Mutating a nanobody against a Ferrovibrio MaoC-like protein

The target is a MaoC-like domain-containing protein from Ferrovibrio.

Target sequence: MLKLRDLTVGQSFERPGPELTQARFIAFGQLHGTDAPIHTDPDYAAKTPFGGTIAHGMMILAVFESWLCSLFGSTAWDRGGSFQSKLLNVVKAGEPTTYRIKVKTCATDTVTLALTLHSGDRLLAIGEARLRLDLETA

Starting nanobody sequence: EVQLVESGGGLVQAGGSLRLFCAASGFTVSDYMIAWLRQAPGKRREWVALITLDGDTNYADSVKDRFTISRDNAKNTVSLQMNSLKPEDTAIYFCARLRDFEPDLWGQGTQVTVSS

In silico complex, binder last:
Amino acid sequence: MLKLRDLTVGQSFERPGPELTQARFIAFGQLHGTDAPIHTDPDYAAKTPFGGTIAHGMMILAVFESWLCSLFGSTAWDRGGSFQSKLLNVVKAGEPTTYRIKVKTCATDTVTLALTLHSGDRLLAIGEARLRLDLETA
Amino acid sequence: EVQLVESGGGLVQAGGSLRLFCAASGFTVSDYMIAWLRQAPGKRREWVALITLDGDTNYADSVKDRFTISRDNAKNTVSLQMNSLKPEDTAIYFCARLRDFEPDLWGQGTQVTVSS
């Protein structure tokens, strides 16, 4: 785990996104009651403008939160941190993705992170996280 | 009030052209993905075209190279230019706002009828 107080402006992190398999889309849809055919039926989805099944937005954006927890600990959210994000494009089954975090600001009690999701040159999502520094040593 | 209103439908001869408009009120069209869908009598609603927040466009194979979706941010509208129309394009056309790839707002639709 990384300490928020050790971050510097401009510091960046990358990770590959999870494998976006059809089985994962089906399982996600069953768990959350979001099993519309655009996510779960390849034959149906192939006839749409998407050209194939697409990931649920919630599934894609949740990776940012889980990754932030793995980097900085789950308690980062318990102290009143915030996260917001926006999907710019669809994310197709099998599409290779890269998640990025860049340190935007380092203030006395908060760090602001810019979040992006890419597939090659395509920008798929943007976001921002604000995480509060733990003052346990004070 | 948040709504979408479609217009521009009508009767047209096969091979002809028609332009549909989708006017948004209560929200900014460029903040969302906007789609056109259509429903022919006795058929399920099908996806036709999509425009993303950054302006990328996508089309169903059945309309590719004949239909063009576009967005006019100044007028807060999305349009669908339909060329080389075929009788199988006959349907009620709906625009939809998408949130997380799911429609969360629909218009009432506009009828397009293509005669041979």
């Amino acid at each position: 785990m990384l300490k928020l107080r050790d971050l510097t402006v401009g510091q960046s992190f990358e990770r590959p996104g999870p494998e976006l398999t059809q089985a994962r889309f089906i399982a996600f849809g069953q768990l959350h009651g979001t099993d519309a055919p655009i996510h779960t039926d390849p034959d149906y989805a192939a006839k749409t403008p998407f050209g194939g099944t697409i990931a649920h937005g919630m599934m894609i954006l949740a990776v940012f939160e889980s990754w932030l927890c793995s980097l900085f600990g789950s308690t980062a959210w318990d102290r009143g941190g915030s996260f917001q994000s926006k999907l710019l494009n669809v994310v197709k089954a099998g599409e290779p993705t890269t998640y990025r975090i860049k340190v935007k600001t380092c203030a006395t009690d908060t760090v602001t992170l810019a979040l992006t999701l890419h597939s090659g040159d395509r920008l798929l999502a943007i976001g921002e996280a604000r995480l509060r520094l733990d003052l346990e040593t004070a | 009030e948040v709504q979408l209103v479609e217009s521009g439908g009508g009767l047209v001869q096969a091979g002809g052209s028609l332009r549909l408009f989708c006017a948004a009120s209560g929200f900014t069209v460029s903040d969302y993905m906007i789609a056109w869908l259509r429903q022919a009598p006795g058929k399920r609603r099908e996806w036709v075209a999509l425009i993303t927040l950054d302006g990328d466009t996508n089309y169903a194979d059945s309309v590719k190279d004949r239909f063009t979706i576009s967005r006019d941010n100044a007028k807060n509208t999305v349009s669908l230019q339909m060329n080389s129309l075929k009788p199988e394009d006959t349907a009620i056309y709906f625009c939809a706002r998408l949130r997380d790839f799911e429609p969360d707002l629909w218009g009432q639709g506009t009828q397009v009828t293509v005669s041979s």

Every structure and change in binding described here is a computed prediction rather than a measurement.

The first variant puts tyrosine in place of the nanobody's Asp31 and tryptophan in place of its Tyr59, numbering sequentially along the chain. The predicted effect on binding is a large impairment. In the parent sequence, Asp31 in CDR1 forms a salt bridge with target Lys86, while Tyr59 in CDR2 only grazes target Thr48 and Pro49. The variant cannot be placed reliably on the target, so neither mutation can be singled out. Both are discarded.

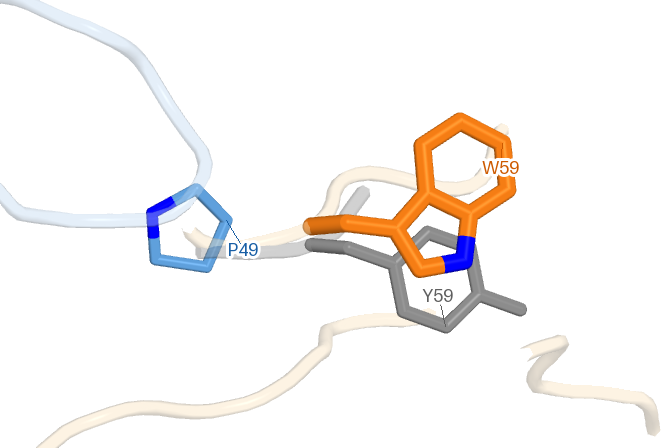
Tryptophan in place of Tyr59 near target Pro49, with the old side chain gray, the new one orange and the target blue. Each close-up shows one of several predicted models, with close polar atoms joined by dashes; the text counts only contacts that most of the models share.

With methionine in place of Leu50, the modelled complex is likely no different in stability from the parent's. Either side chain at this CDR2 position rests against target Phe50, suggesting that one hydrophobic chain covers the ring about as well as the other. Leucine stays.

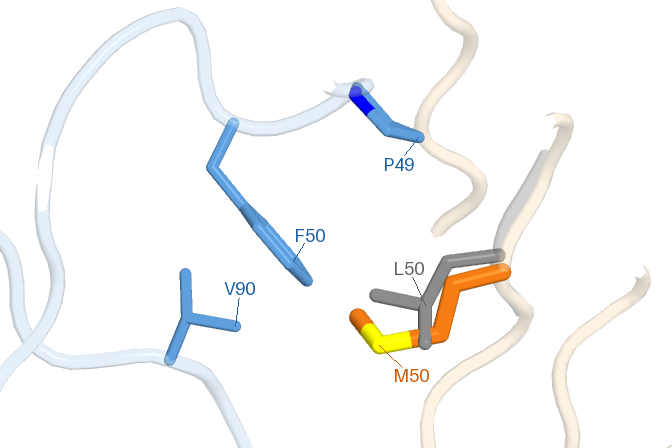
Methionine in place of Leu50, with target Pro49, Phe50 and Val90.

Isoleucine in place of Leu53, together with valine in place of Tyr59, is predicted to enhance affinity. Ile53 keeps leucine's contacts with target Lys86 and Leu88 and adds a backbone hydrogen bond to Leu88. Val59 still only brushes the target, but nearby binder Asp61 gains a backbone hydrogen bond to target Lys47. The two beta-branched residues may help position the main chain for these bonds, although this variant cannot divide the credit. Both enter the parent sequence.

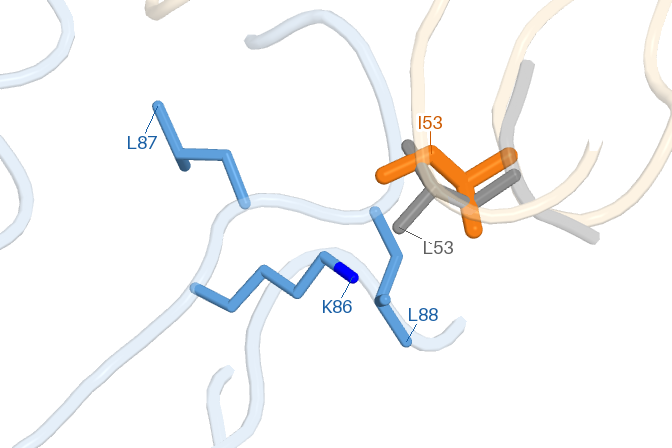
Isoleucine in place of Leu53, with target Lys86, Leu87 and Leu88.

Phenylalanine in place of Leu50 and valine in place of Ile53 probably leave predicted binding unchanged. The new ring reaches target Pro49 as well as target Phe50, and valine preserves isoleucine's packing and backbone bond. Elsewhere, hydrogen bonds to target Pro49 and Gly57 appear while the one to Lys47 disappears, so gains and losses may cancel. Neither mutation is kept.

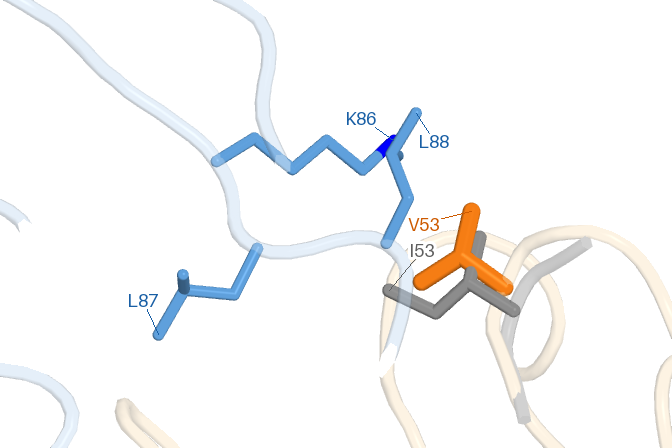
Valine in place of Ile53, with target Lys86, Leu87 and Leu88.

The complex bearing valine in place of Ile53 and lysine in place of Phe101 is expected to be far looser than the parent's. Phe101, in CDR3, lies against target Ile54, Leu87 and Val90, whereas the variant finds no dependable binding orientation. Since valine was tolerated in the preceding variant, lysine is the likelier cause: it brings a charge to a hydrophobic patch where a ring had been. The parent sequence is retained.

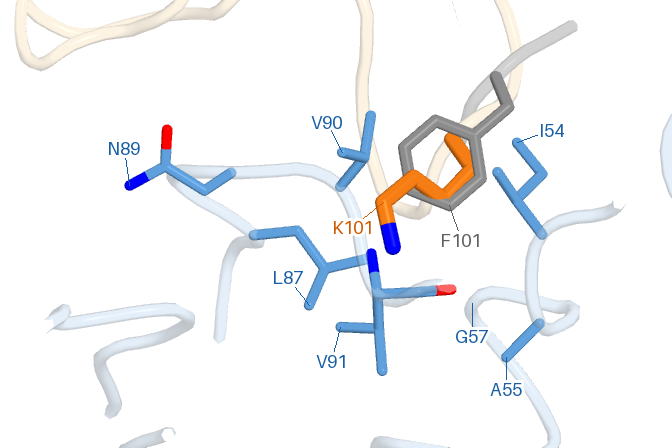
Lysine in place of Phe101, with target residues including Ile54, Leu87 and Val90.

Aspartate in place of Ile53, combined with alanine in place of Asn58, is computed to reduce affinity. In the parent, Ile53 meets target Lys86 and Leu88, and Asn58 meets target Pro49. The variant docks differently, with Asp53 forming a salt bridge to target Lys104 and Ala58 touching target Leu123. The new charge pair apparently does not make up for the original arrangement, and both mutations are dropped.

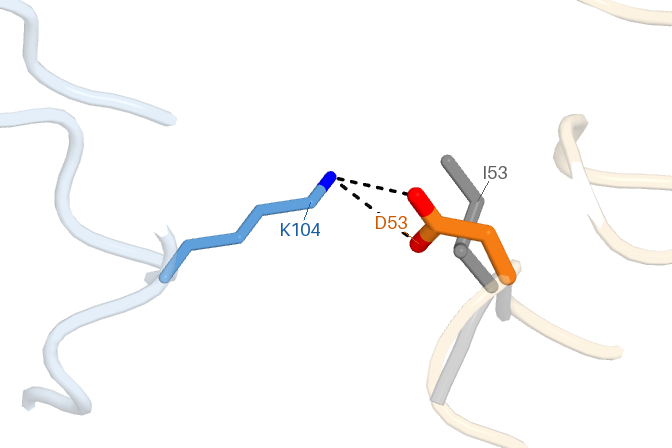
Aspartate in place of Ile53 beside target Lys104, with the parent overlaid on the variant.

Asparagine in place of Thr52 and tyrosine in place of Ile53 give a probable impairment of modelled binding. Asn52 touches and hydrogen-bonds to target Asn89, just as threonine does. Tyr53 keeps the backbone bond to target Leu88 but trades contact with target Lys86 for Leu123. A large ring may suit this strand less well than a compact aliphatic group, though the two mutations are not separated here. Neither is carried forward.

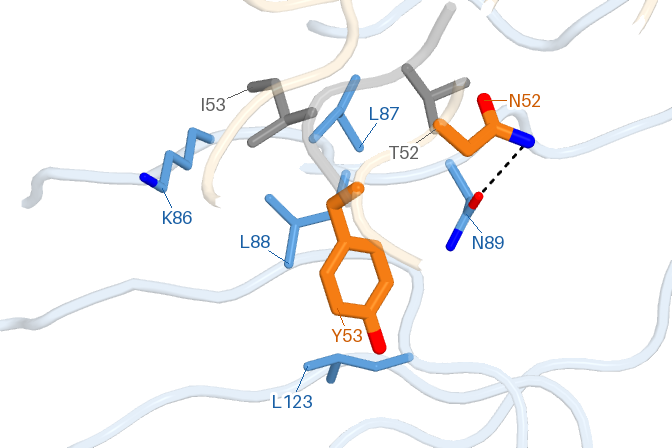
Asparagine in place of Thr52 and tyrosine in place of Ile53, with target Lys86, Leu88, Asn89 and Leu123.

With tyrosine back in place of Val59, the predicted complex is likely looser than the parent's. This reversion isolates one half of the earlier double mutation and indicates that valine makes its own contribution. Both residues merely skim target Thr48 and Pro49, so the contacts do not explain the preference. Val59 remains.

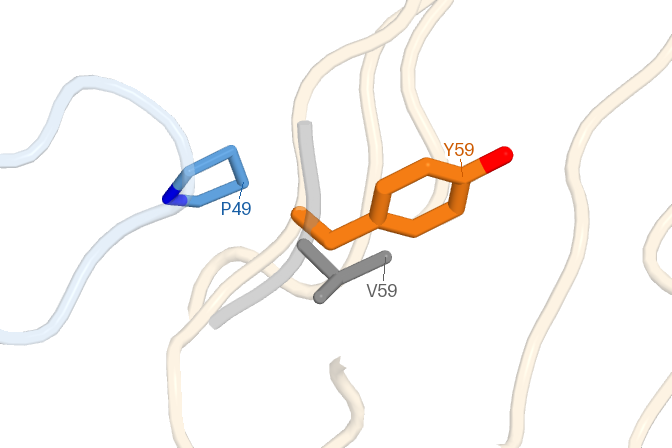
Tyrosine in place of Val59, near target Pro49.

Tyrosine in place of Phe101 is predicted to be affinity-enhancing. The ring keeps its hydrophobic neighbors, target Ile54, Leu87 and Val90, and now also meets target His39, Ala55, His56, Gly57 and Asn89. Tyr101 hydrogen-bonds to the target backbone at Asn89 and Val91, and binder Glu102 regains a hydrogen bond to target His39. The site seems to suit tyrosine because it offers both nonpolar surface for the ring and main-chain partners for the hydroxyl. Tyr101 joins the parent sequence.

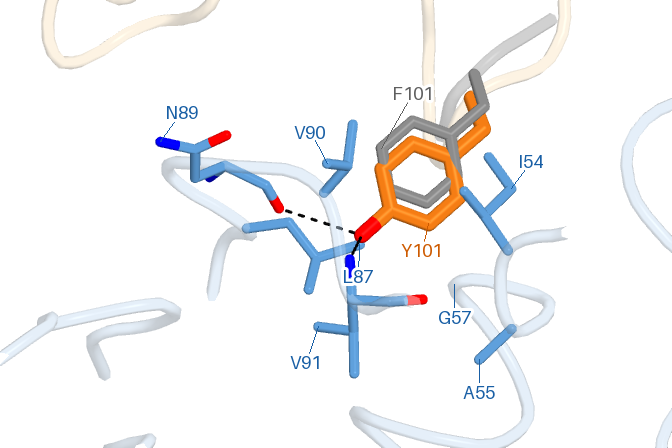
Tyrosine in place of Phe101, with target residues including Ile54, Leu87, Asn89, Val90 and Val91.

Glutamate in place of Arg99 probably makes no difference to computed binding. Neither residue has a lasting contact with the target, which may be why this CDR3 position tolerates a reversal of charge. The salt bridge from binder Asp31 to target Lys86 is lost without evident net cost. Arg99 is kept.

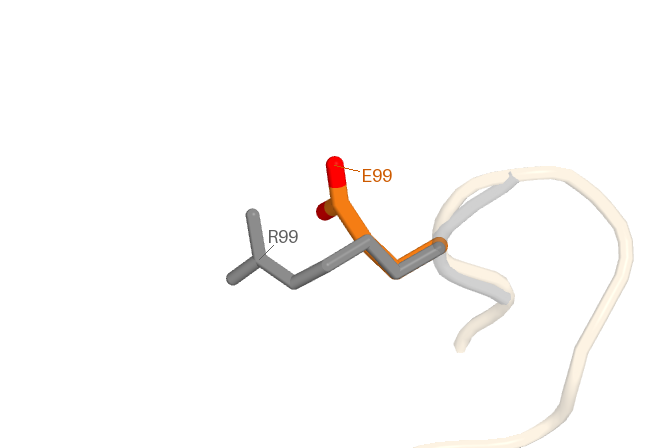
Glutamate in place of Arg99, with no target residue close enough to show.

The complex bearing isoleucine in place of Asp54 is expected to be about as tight as the parent's. In CDR2, Asp54 contacts target Leu88 and Asn89, with a backbone hydrogen bond to the former and a further hydrogen bond to the latter. Isoleucine gives up both bonds but still lies against both residues. Added nonpolar surface beside Leu88 may offset the loss. The parent sequence keeps aspartate.

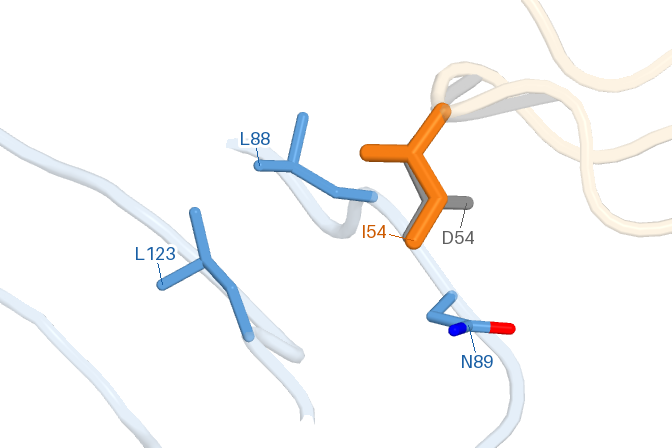
Isoleucine in place of Asp54, with target Leu88, Asn89 and Leu123.

Leucine in place of Tyr101 is predicted to reduce affinity sharply. Leucine still reaches target Ile54, Leu87 and Val90, but loses tyrosine's wider contacts and its hydrogen bonds to the target backbone. Binder Asp31 also loses its salt bridge, and Asp54 its backbone bond. Hydrophobic character alone appears insufficient at position 101, where a broad ring and a polar tip probably both matter. Tyrosine stays.

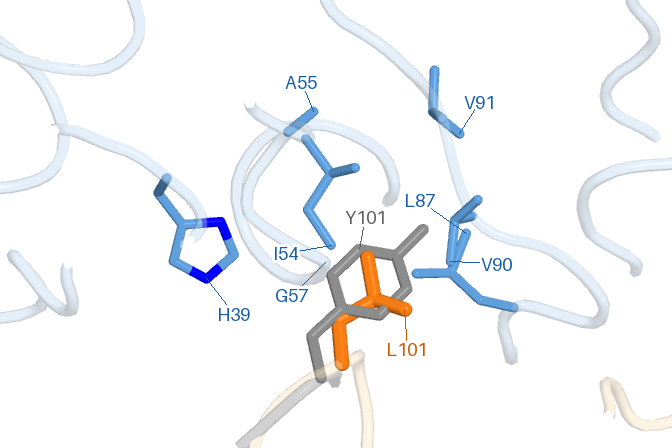
Leucine in place of Tyr101, with target residues including His39, Ile54, Leu87 and Val90.

Leucine in place of Pro103 brings a probable improvement in predicted binding. Neither residue touches the target consistently. Elsewhere, binder Met33 shifts from target Leu87 and Leu88 to Val90, binder Leu50 picks up target Pro49, and Tyr101 loses contact with target His39. Removing proline's backbone constraint may let CDR3 settle differently, but no direct contact accounts for the gain. Leu103 becomes part of the parent sequence.

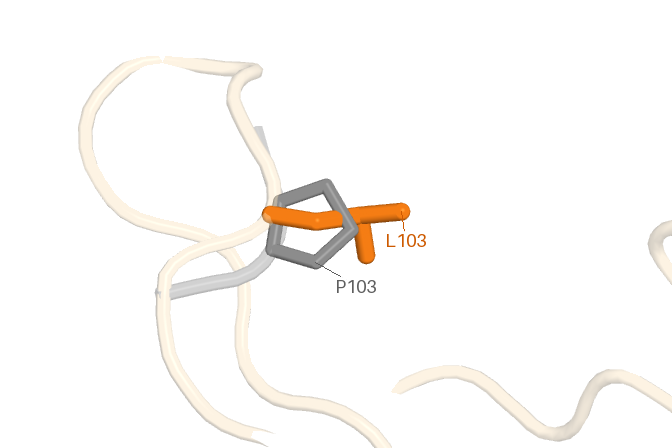
Leucine in place of Pro103, with no target residue close enough to show.

With isoleucine in place of Thr52 and tryptophan in place of Asp100, the modelled complex is likely much looser than the parent's. Position 52 stays against target Asn89. Trp100 keeps aspartate's backbone hydrogen bond to target Gly57 and adds contacts with target Leu61 and Leu87. However, binder Ile53 and Asp54 both lose their backbone bonds to target Leu88. Either mutation might disturb the seating of CDR2, at a cost the extra packing does not seem to repay. Both are discarded.

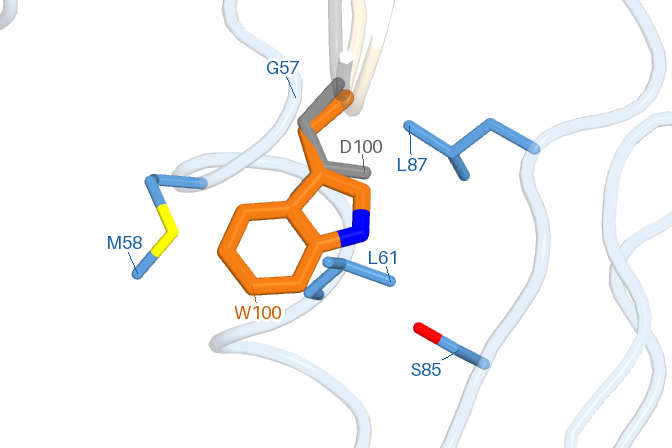
Tryptophan in place of Asp100, with target residues including Gly57, Leu61 and Leu87.

Phenylalanine in place of Leu98 is computed to be affinity-neutral. Leu98, in CDR3, scarcely reaches target Phe50, whereas the ring lies against target Ile38, Phe50 and Ile54. Meanwhile binder Leu50 loses target Pro49, and binder Asp61 loses its bond to target Lys47, which may balance the added packing. Leucine is retained.

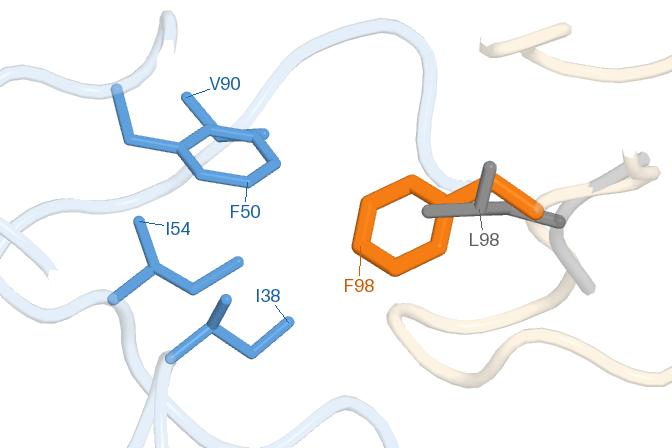
Phenylalanine in place of Leu98, with target Ile38, Phe50, Ile54 and Val90.

The best design therefore carries isoleucine in place of Leu53, valine in place of Tyr59, tyrosine in place of Phe101 and leucine in place of Pro103. It is predicted to bind far better than the starting nanobody, and its interface is modelled with confidence.

Final nanobody sequence: EVQLVESGGGLVQAGGSLRLFCAASGFTVSDYMIAWLRQAPGKRREWVALITIDGDTNVADSVKDRFTISRDNAKNTVSLQMNSLKPEDTAIYFCARLRDYELDLWGQGTQVTVSS

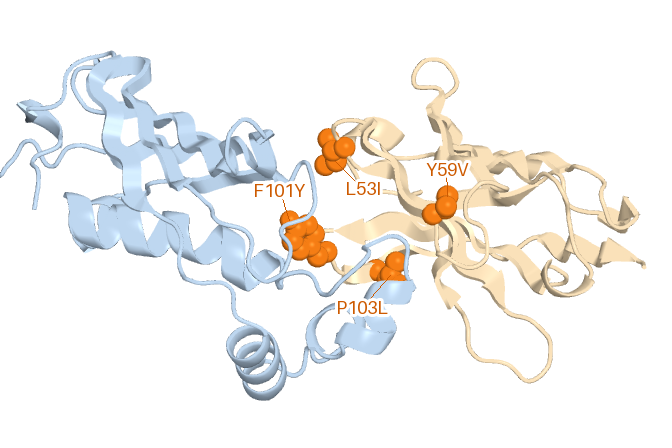
The whole final complex, with the target pale blue, the binder pale orange and the mutated side chains as orange spheres.

Against this target, the predictions most clearly favor tyrosine at binder position 101, with its ring against target Ile54, Leu87 and Val90 and hydrogen bonds to the backbone of Asn89 and Val91. In CDR2 they favor a compact aliphatic residue at 53 and a main chain that pairs with target Leu88, while 54 accepts aspartate or isoleucine. Binder Trp47 and a hydrophobic residue at 50 cover the target loop around Pro49 and Phe50. Valine at 59 and leucine at 103 are preferred despite little or no direct contact. Binder Asp100 and Glu102 add hydrogen bonds to target Gly57 and His39, whereas the salt bridge from Asp31 appears dispensable.

The predictions argue against leucine, and probably lysine, at 101. With less certainty, because each was tested alongside another mutation, they also disfavor aspartate or tyrosine at 53 and bulky rings at 31 and 100. Extra contact alone is not reliably rewarded, so the favored designs are those that preserve the fit of Tyr101 and the backbone pairing of CDR2.